Biochemist: What is the target, and where does the binder sit on it?

Structural biologist: The target is isopentenyl phosphate kinase. The site spans helices and neighbouring loops, where charged side chains surround a little exposed hydrophobic surface. A 94-residue minibinder lies against it with its second and fourth helices. Every structure and outcome here is a computer prediction, and none is measured.

Biochemist: The target sequence is: MLEYENLDLEQQMAVRVAIKLGGGLISDKSSMKKFNPDAVERVVDAIFPISELEVSIILVHGAGSFGHLLAKKWKIAEGMKTEISKDQREAVEEIRSDMRELNELIIDKFTERGLACIGHPPSEWAIGTGARFMGDISVFERAPGEPIPVTFGDVVETDDERGFGILSGDDLMFRLSTELDVTHSIFLIGDADGVMSSPPSEEGSELITHLRSELEMEGVHDTDIDVTGGIRLKIDRALEISKEVDEVWIIDGRKPNRILELLTSGQTKGTKILRG

The starting binder is: MSRRSPANKRRRAARHARMRRGGPDLQFFLRFIEANNRQIDLLERKGYDPDVVDRLSAQLEAIEDAAEAGSPEDDIHRLIRDLKHALRRAQASR

Backbone model:
């Protein structure tokens, strides 16, 4: 925040924010391929005033119900299995098509608000899975005011015996946040204020406002495990990002005005990830 | 002699090419090295103080050295973070 307050337009590097729209925020887990347009519209509306600042934005979104169920059914995250490989290859193509459909639905909401975006399906440029996946991410290095680059969780080729695997939005957030001079790495979730001490529906569940290590997670419950590892993978990647990025946050995407609040005041309701 | 002279830029490029042919851990940290090298190049192109650019380049060289030496990953990440902070301080002062 202090660097942000010292803005001399010709003498400062742009603030760059990586924002992940969690799968549970952008889709309804109760039905296959059920897009949540109201949730996305609210996020778009909150991003609009940020887009009018000297801020560069990178967007990542999860798969939600557009990818999770089919990927789980055919064990796509485990890679090619000889006995079911025909069904798996069909599922891979369907998941890729469904993820492009979701990406288009999200971009359409940005376009309706007057925000230009460009989608980059990882199947076209990424190889491998996990935080060390390969692929050229230079297209995400944009100046403020240029079209917002968007990527998402997808099925990608691997260069090992698996043949294919799932590259998660959380893995994408790691490379984008640590390699592209990102000042804020923000994970939007759809069901809680941030990381909670127990499932959000349980009485006594409390927001963990500062999270420094996995050891502080002993009471944290993952209430919905998708094919990419759920909240635990998100926390692992956020902890890794925090080794190099000072502002790493998990916040409630149902209240997306918290993004601007964070950028302007340095604080918001949510979980700040601290390096341990 | 400037660490950003044409000769030293060529030496760094050759060093990075060798690191790209190294093992997985070296290739992993090369991504960070290349990203921060591009930021130093940007400051140089914008006409920032050559002494500042040279000090930033020395910090980058320390990261290159640590990665090639196989230093603990947390130490390498700390060096990278220190360079990122120095880059932002340099930007703010100019």
């Amino acid at each position: 925040m202090l660097e942000y307050e010292n803005l001399d337009l010709e003498q400062q590097m742009a603030v760059r924010v990586a924002i992940k729209l969690g799968g549970g925020l952008i889709s309804d887990k109760s039905s296959m391929k059920k897009f949540n347009p109201d949730a996305v519209e609210r996020v778009v509306d909150a991003i609009f005033p940020i887009s009018e600042l000297e801020v560069s934005i990178i967007l990542v979104h999860g798969a939600g119900s557009f990818g999770h169920l089919l990927a789980k059914k055919w064990k796509i995250a485990e890679g090619m299995k000889t006995e079911i490989s025909k069904d798996q290859r069909e599922a891979v193509e369907e998941i890729r098509s469904d993820m492009r459909e979701l990406n288009e639905l999200i971009i359409d909401k940005f376009t309706e608000r007057g925000l230009a975006c460009i989608g980059h399906p990882p199947s076209e440029w990424a190889i491998g899975t996990g935080a060390r996946f390969m692929g050229d991410i230079s297209v995400f290095e944009r100046a403020p005011g240029e079209p917002i680059p968007v990527t998402f969780g997808d099925v990608v080729e691997t260069d090992d015996e698996r043949g294919f695997g799932i590259l998660s939005g959380d893995d994408l957030m790691f490379r984008l946040s640590t390699e592209l001079d990102v000042t804020h790495s923000i994970f939007l979730i759809g069901d809680a204020d941030g990381v909670m001490s127990s499932p959000p529906s349980e009485e006594g569940s409390e927001l963990i406002t500062h999270l420094r290590s996995e050891l502080e997670m002993e009471g944290v419950h993952d209430t919905d495990i998708d094919v990419t590892g759920g909240i635990r993978l998100k926390i692992d990647r956020a902890l890794e990002i925090s080794k190099e990025v000072d502002e790493v946050w998990i916040i409630d995407g149902r209240k997306p005005n918290r993004i601007l609040e964070l950028l302007t005041s340095g604080q918001t309701k949510g979980t700040k990830i601290l390096r341990g | 002699m400037s660490r950003r002279s044409p000769a030293n830029k060529r030496r760094r490029a050759a060093r990075h090419a060798r690191m790209r042919r190294g093992g997985p851990d070296l290739q992993f940290f090369l991504r960070f090295i290349e990203a921060n090298n591009r930021q130093i190049d940007l400051l140089e192109r914008k006409g920032y103080d050559p002494d500042v650019v040279d000090r930033l380049s020395a910090q980058l060289e320390a990261i290159e050295d640590a990665a090639e030496a196989g230093s603990p990953e947390d130490d390498i990440h700390r060096l990278i973070r220190d360079l990122k902070h120095a880059l932002r301080r340099a930007q703010a002062s100019r």

The first round is Phe28→Glu, in the binder's second helix. What happens?

Structural biologist: It ranks far worse than the start. Phe28 rests against the target's Arg132 and Phe174, whereas the glutamate variant has no reliable placement. A carboxylate might seem a good partner for arginine, but it probably cannot replace the ring's broad nonpolar face.

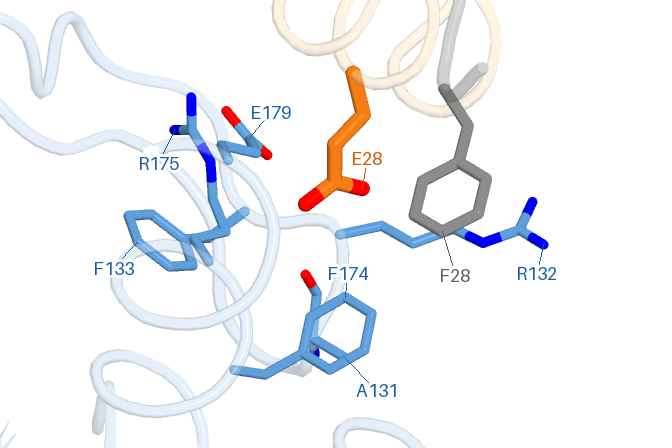
Phe28→Glu laid onto the earlier pose near target Arg132, Phe174 and Glu179, with the old side chain gray, the new one orange and target residues blue. Dashes in these pictures mark polar contacts in a single prediction; the description keeps to bonds found in a majority of the models.

Biochemist: What about Phe28→Gln?

Structural biologist: The modelled interaction again gets much weaker, and the pose is uncertain. Glutamine is neutral, so negative charge alone cannot explain the previous result. Losing the ring beside target Arg132 and Phe174 is the likely common cause.

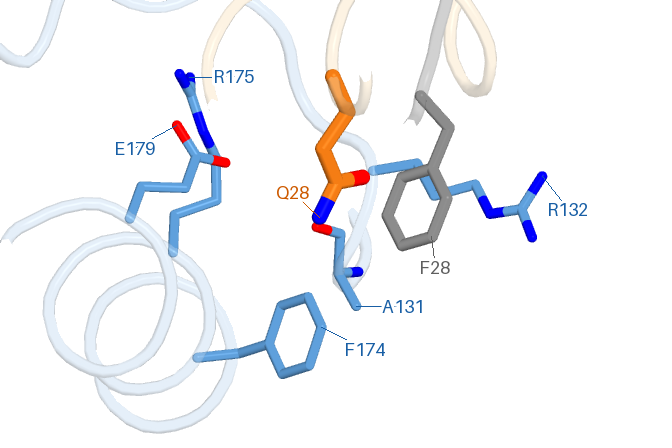
Phe28→Gln laid onto the earlier pose near target Arg132, Phe174 and Arg175.

Biochemist: How does Arg81→Ala, in the fourth helix, fare?

Structural biologist: It ranks worse. Arg81 hydrogen-bonds to the backbone of target Lys243 and lies against Glu244 and Arg275. Alanine removes a positive charge near Arg275, but the lost reach presumably costs more than that relief is worth. Its own contacts cannot be assigned with confidence.

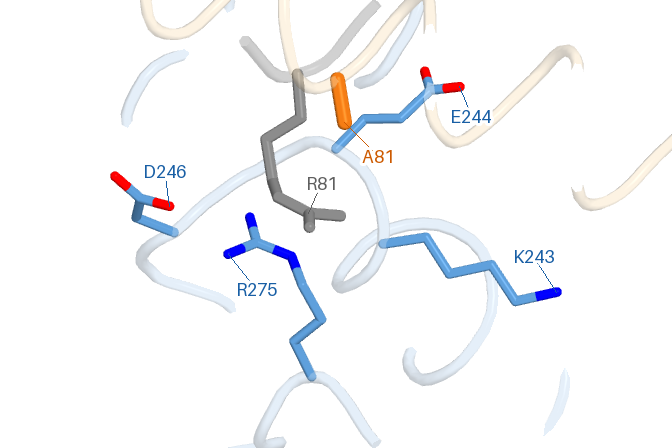
Arg81→Ala with target Lys243, Glu244, Asp246 and Arg275.

Biochemist: And His77→Asn, one turn along that helix?

Structural biologist: That variant is predicted to bind far more weakly, so the start remains the running best. His77 packs against target Lys243 and Glu244 and hydrogen-bonds to the latter. With asparagine, no dependable pose emerges. An amide can also form hydrogen bonds, which suggests that the ring's size and shape matter.

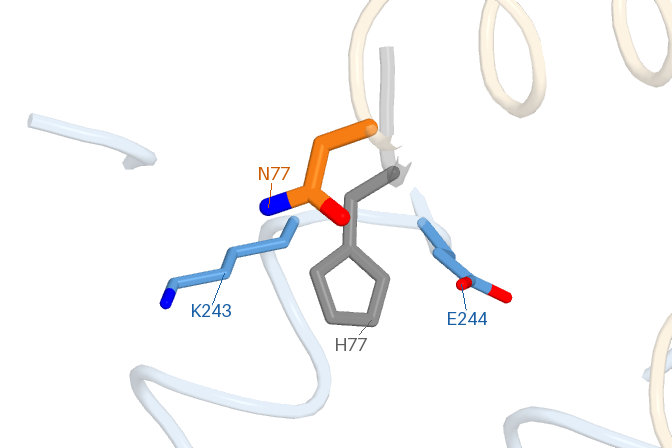
His77→Asn laid onto the earlier pose beside target Lys243 and Glu244.

Biochemist: What does Leu43→Ala do, back in the second helix?

Structural biologist: It ranks better and becomes the running best. Neither leucine nor alanine keeps a consistent contact with the target here, so the contacts do not explain the gain.

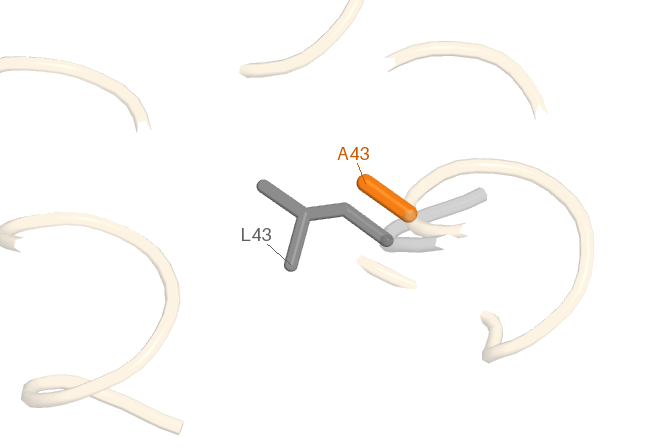
Leu43→Ala, with no target residue near enough to be drawn.

Biochemist: With Ala43 carried forward, what comes of Gln91→Val, near the binder's C-terminus?

Structural biologist: The modelled interaction gets much stronger, and Val91 is kept. Glutamine touches only target Met13, while valine sits against Leu9, Glu10 and Met13. A branched, nonpolar side chain plausibly suits that leucine and methionine surface better than an amide does.

The binder also shifts. Its Gln39 leaves target Glu141 to pack against Leu9 and hydrogen-bond with Gln12 and Asp181. Its Arg88 gives up a salt bridge to target Asp181 and a hydrogen bond to the Ala14 backbone. The gain may reflect this rearrangement as well as the local fit.

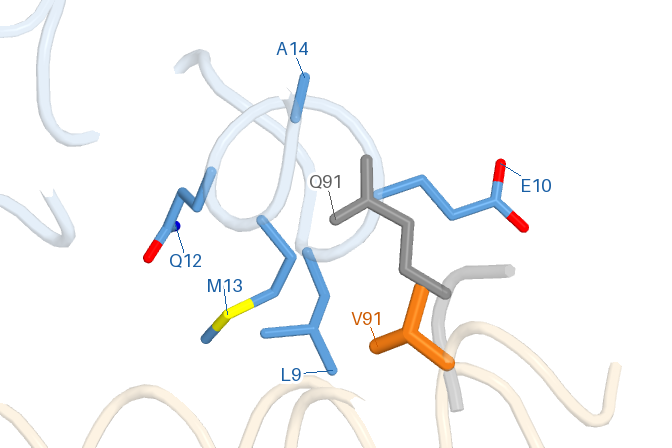
Gln91→Val with target Leu9, Glu10, Gln12 and Met13.

Biochemist: How does Ala43→Pro compare with that design?

Structural biologist: It ranks far worse, so alanine stays. Ala43 just grazes target Leu9, and proline has no lasting contact. The pose moves: binder Gln39 abandons target Leu9, Gln12 and Asp181 for Glu141, while binder Arg38 and Arg88 form salt bridges with Glu141 and Asp181, respectively. Proline lacks the backbone amide hydrogen a helix uses, so it may distort the segment that presents Gln39.

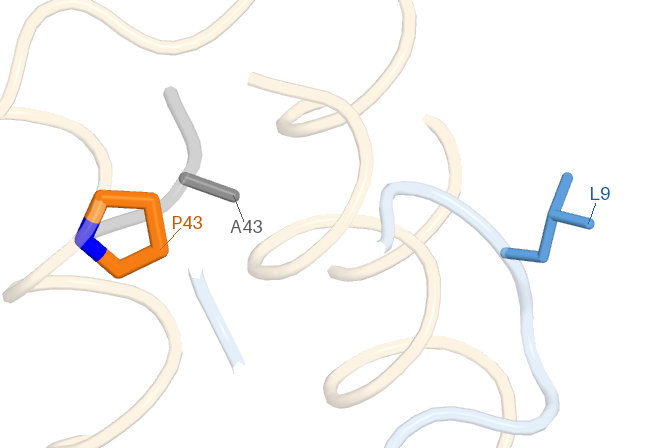
Ala43→Pro beside target Leu9.

Biochemist: What is the outcome for Ala35→Arg, also in the second helix?

Structural biologist: It is predicted to bind more tightly, and Arg35 joins Ala43 and Val91 in the running best. Alanine makes no persistent contact. Arginine reaches the target's Glu141 and Asp181 to form salt bridges, hydrogen-bonds to Gln12 and the Glu179 backbone, and lies along Glu179 and Leu180. Matching this acidic patch apparently outweighs both the nearby positive charge of target Arg16 and the loss of packing between binder Leu87 and target Met13.

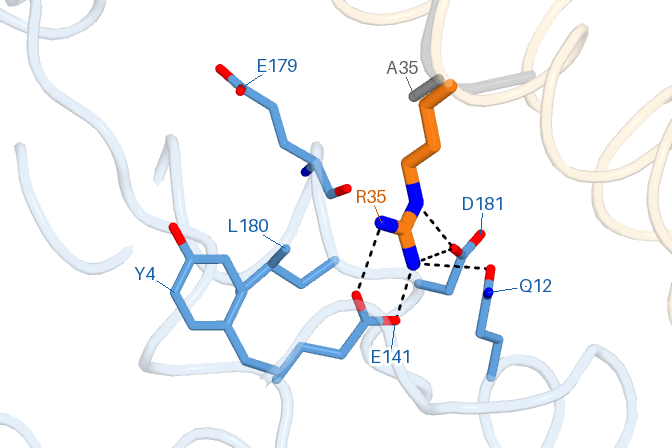
Ala35→Arg with target Gln12, Glu141, Glu179, Leu180 and Asp181.

Biochemist: And Phe32→Gln, a turn away?

Structural biologist: The ranking is about the same, and the mutation is not kept. Phe32 packs against target Thr178, Glu179 and Glu244, which glutamine only brushes. Binder Arg31 also loses its hydrogen bonds to the target backbone at Arg132 and Phe133. This ring covers mostly polar residues, which may be why it is easier to replace than Phe28.

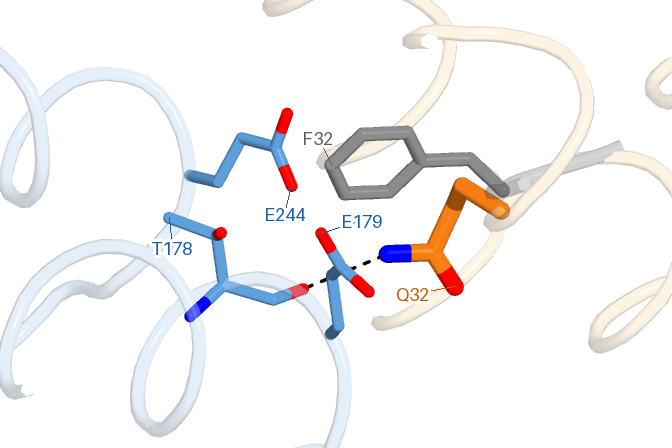
Phe32→Gln with target Thr178, Glu179 and Glu244.

Biochemist: What does the round with Leu87→Met, in the fourth helix, show?

Structural biologist: Predicted binding hardly changes, so leucine remains. Methionine settles against target Leu9 and Met13, where leucine makes only glancing contact. However, binder Arg35 loses its hydrogen bond to target Gln12, and binder Lys46 its salt bridge to target Asp8. The gains and losses may cancel.

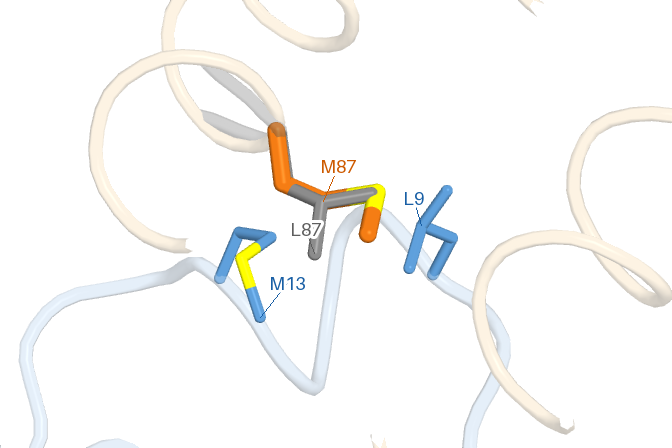
Leu87→Met beside target Leu9 and Met13.

Biochemist: Returning to position 28, how does Phe28→Val do?

Structural biologist: It ranks worse than the running best. Valine only skims target Arg132 and Glu179, and the Phe174 contact is gone. Binder Arg31 loses its bonds to the target backbone and Phe32 comes away from target Thr178, although binder Arg81 gains packing against Lys243. Being hydrophobic seems insufficient here without the ring's reach.

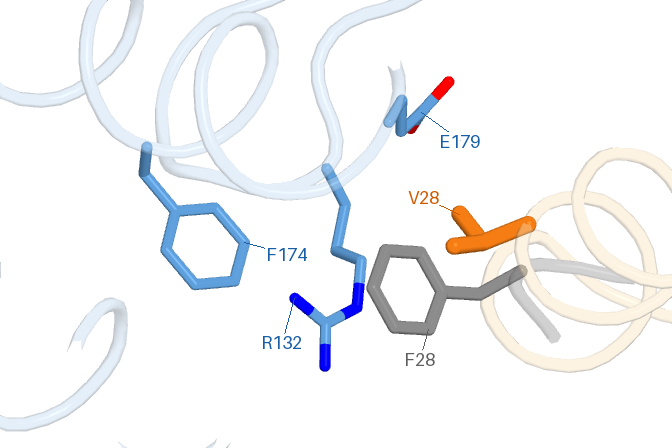
Phe28→Val with target Arg132, Phe174 and Glu179.

Biochemist: What about Arg31→Ile, on the same helix?

Structural biologist: It ranks about level, and arginine stays. Arg31 hydrogen-bonds to the backbone of target Arg132 and Phe133 and pairs with Glu179, but it also sits near the positive Arg175. Isoleucine simply rests against Glu179. Elsewhere, binder Arg81 replaces Asp74 in packing against target Lys243, and binder Lys84 loses its bond to the Thr178 backbone. Relief from repulsion may offset the lost polar contacts.

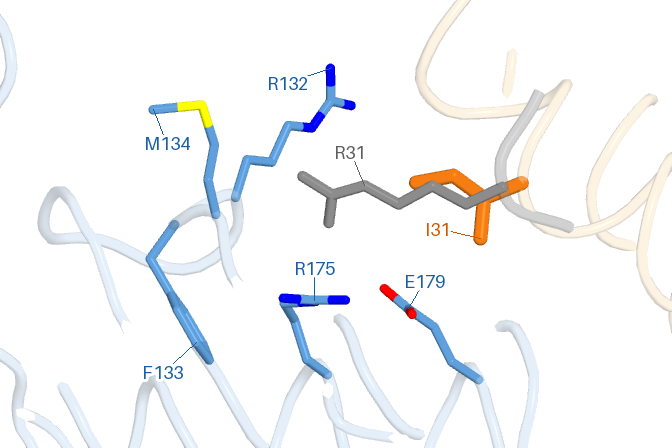
Arg31→Ile with target Arg132, Phe133, Arg175 and Glu179.

Biochemist: And Arg88→Lys, in the fourth helix?

Structural biologist: The modelled interaction is essentially unchanged, so the running best stands. Arg88 packs against target Met13 and hydrogen-bonds to the backbones of Met13 and Asp181. Lysine keeps the charge but only lightly touches Met13 and Thr183, which suggests that arginine's particular bonds add little.

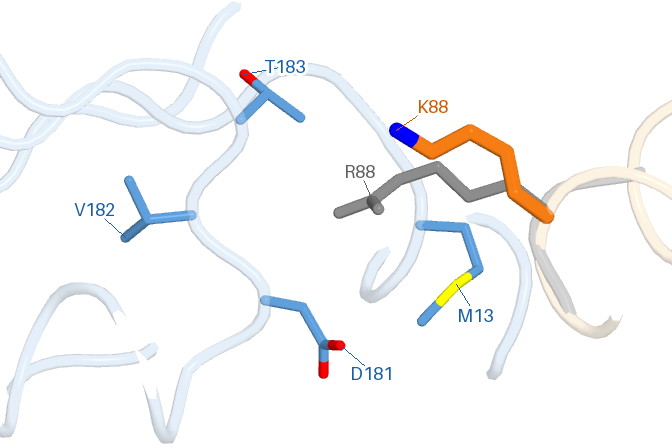
Arg88→Lys with target Met13, Asp181, Val182 and Thr183.

Biochemist: How does Phe28→Ser turn out?

Structural biologist: It is predicted to bind much more weakly, and the binder cannot be placed with confidence. Small, polar serine offers little to replace the packing against target Arg132 and Phe174. Together with glutamate, glutamine and valine, it points to a need for a large nonpolar side chain.

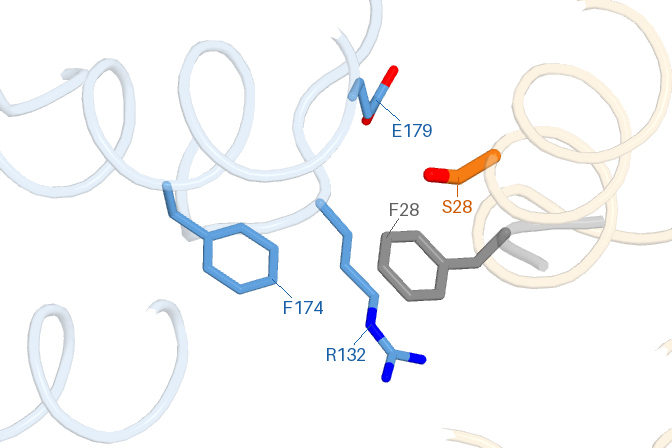
Phe28→Ser laid onto the earlier pose near target Arg132, Phe174 and Glu179.

Biochemist: What happens with Ala43→Gly?

Structural biologist: It ranks much the same, and alanine is retained. Both residues scarcely reach target Leu9. The methyl group therefore seems dispensable, which fits the idea that proline's penalty comes from its effect on the backbone.

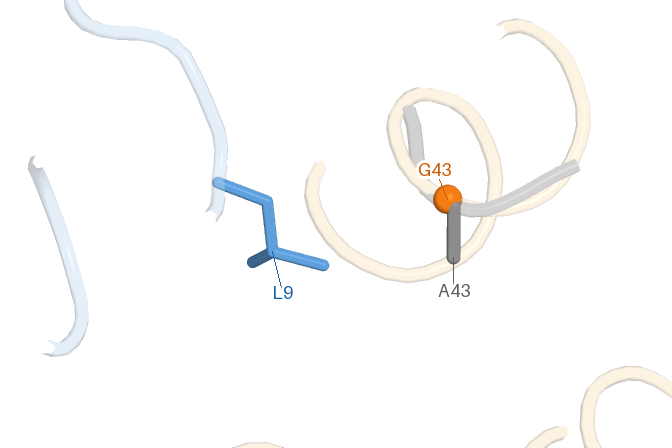
Ala43→Gly beside target Leu9.

Biochemist: And His77→Tyr?

Structural biologist: Predicted binding holds about steady, so histidine stays. Tyrosine preserves the packing against target Lys243 and Glu244, and hydrogen-bonds to Arg132 instead of Glu244. Binder Arg81 gains a backbone hydrogen bond to target Glu244, while binder Phe32 and Lys84 lose their packing and salt bridge there, and binder Asp74 stops packing against Lys243. Set beside asparagine, this suggests that having a ring matters more than the hydrogen-bond partner.

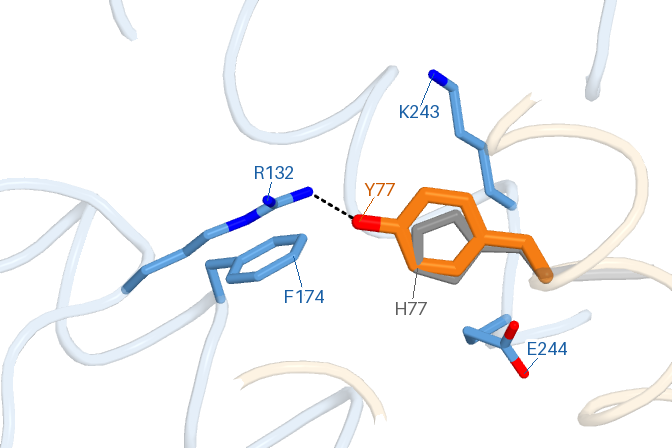
His77→Tyr with target Arg132, Phe174, Lys243 and Glu244.

Biochemist: What does Phe32→Lys give?

Structural biologist: It roughly ties with the running best and is not carried forward. Lysine loses the ring's contact with target Thr178, but still lies against Glu179 and Glu244 and adds a salt bridge to Glu244. As with glutamine here, binder Arg31 loses its bonds to the target backbone. A complementary charge evidently does not guarantee a gain.

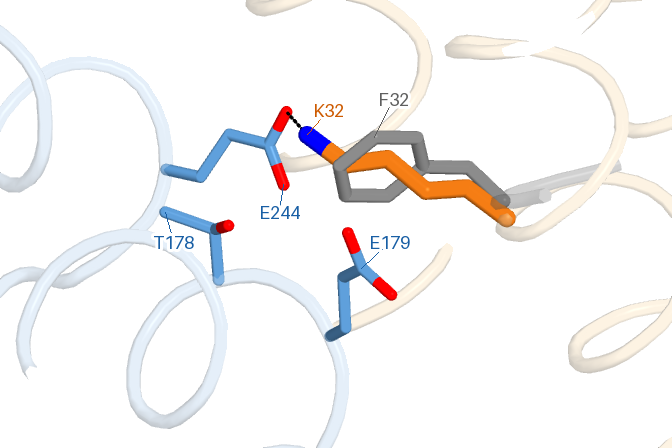
Phe32→Lys with target Thr178, Glu179 and Glu244.

Biochemist: Which design ranks best overall?

Structural biologist: The one combining Leu43→Ala, Gln91→Val and Ala35→Arg. It ranks far better than the start, and its interface is predicted with confidence, though whether it really binds is unknown.

Its sequence is: MSRRSPANKRRRAARHARMRRGGPDLQFFLRFIERNNRQIDLAERKGYDPDVVDRLSAQLEAIEDAAEAGSPEDDIHRLIRDLKHALRRAVASR

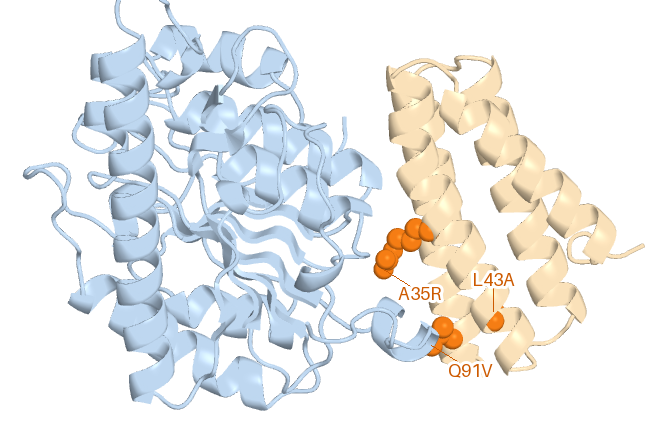
The whole final complex, with the target pale blue, the binder pale orange and the side chains that differ from the start as orange spheres.

Biochemist: So what does this target want from a binder?

Structural biologist: The predictions favor a large nonpolar ring at binder position 28, against target Arg132 and Phe174. Beside target Lys243 and Glu244, they favor histidine or tyrosine at 77 and the long reach of arginine at 81. They also reward valine at 91, on the target's Leu9 and Met13, and arginine at 35, reaching its acidic Glu141 and Asp181. Position 43 does best with something small, either alanine or glycine.

Binder positions 31, 32, 87 and 88 tolerate the individual replacements tried. The salt bridges from binder Asp25 and Glu73 to target Arg132 appear in both the starting and final designs, but their importance is untested. The predictions argue against small or polar residues at 28, asparagine at 77, alanine at 81 and proline within the helix at 43.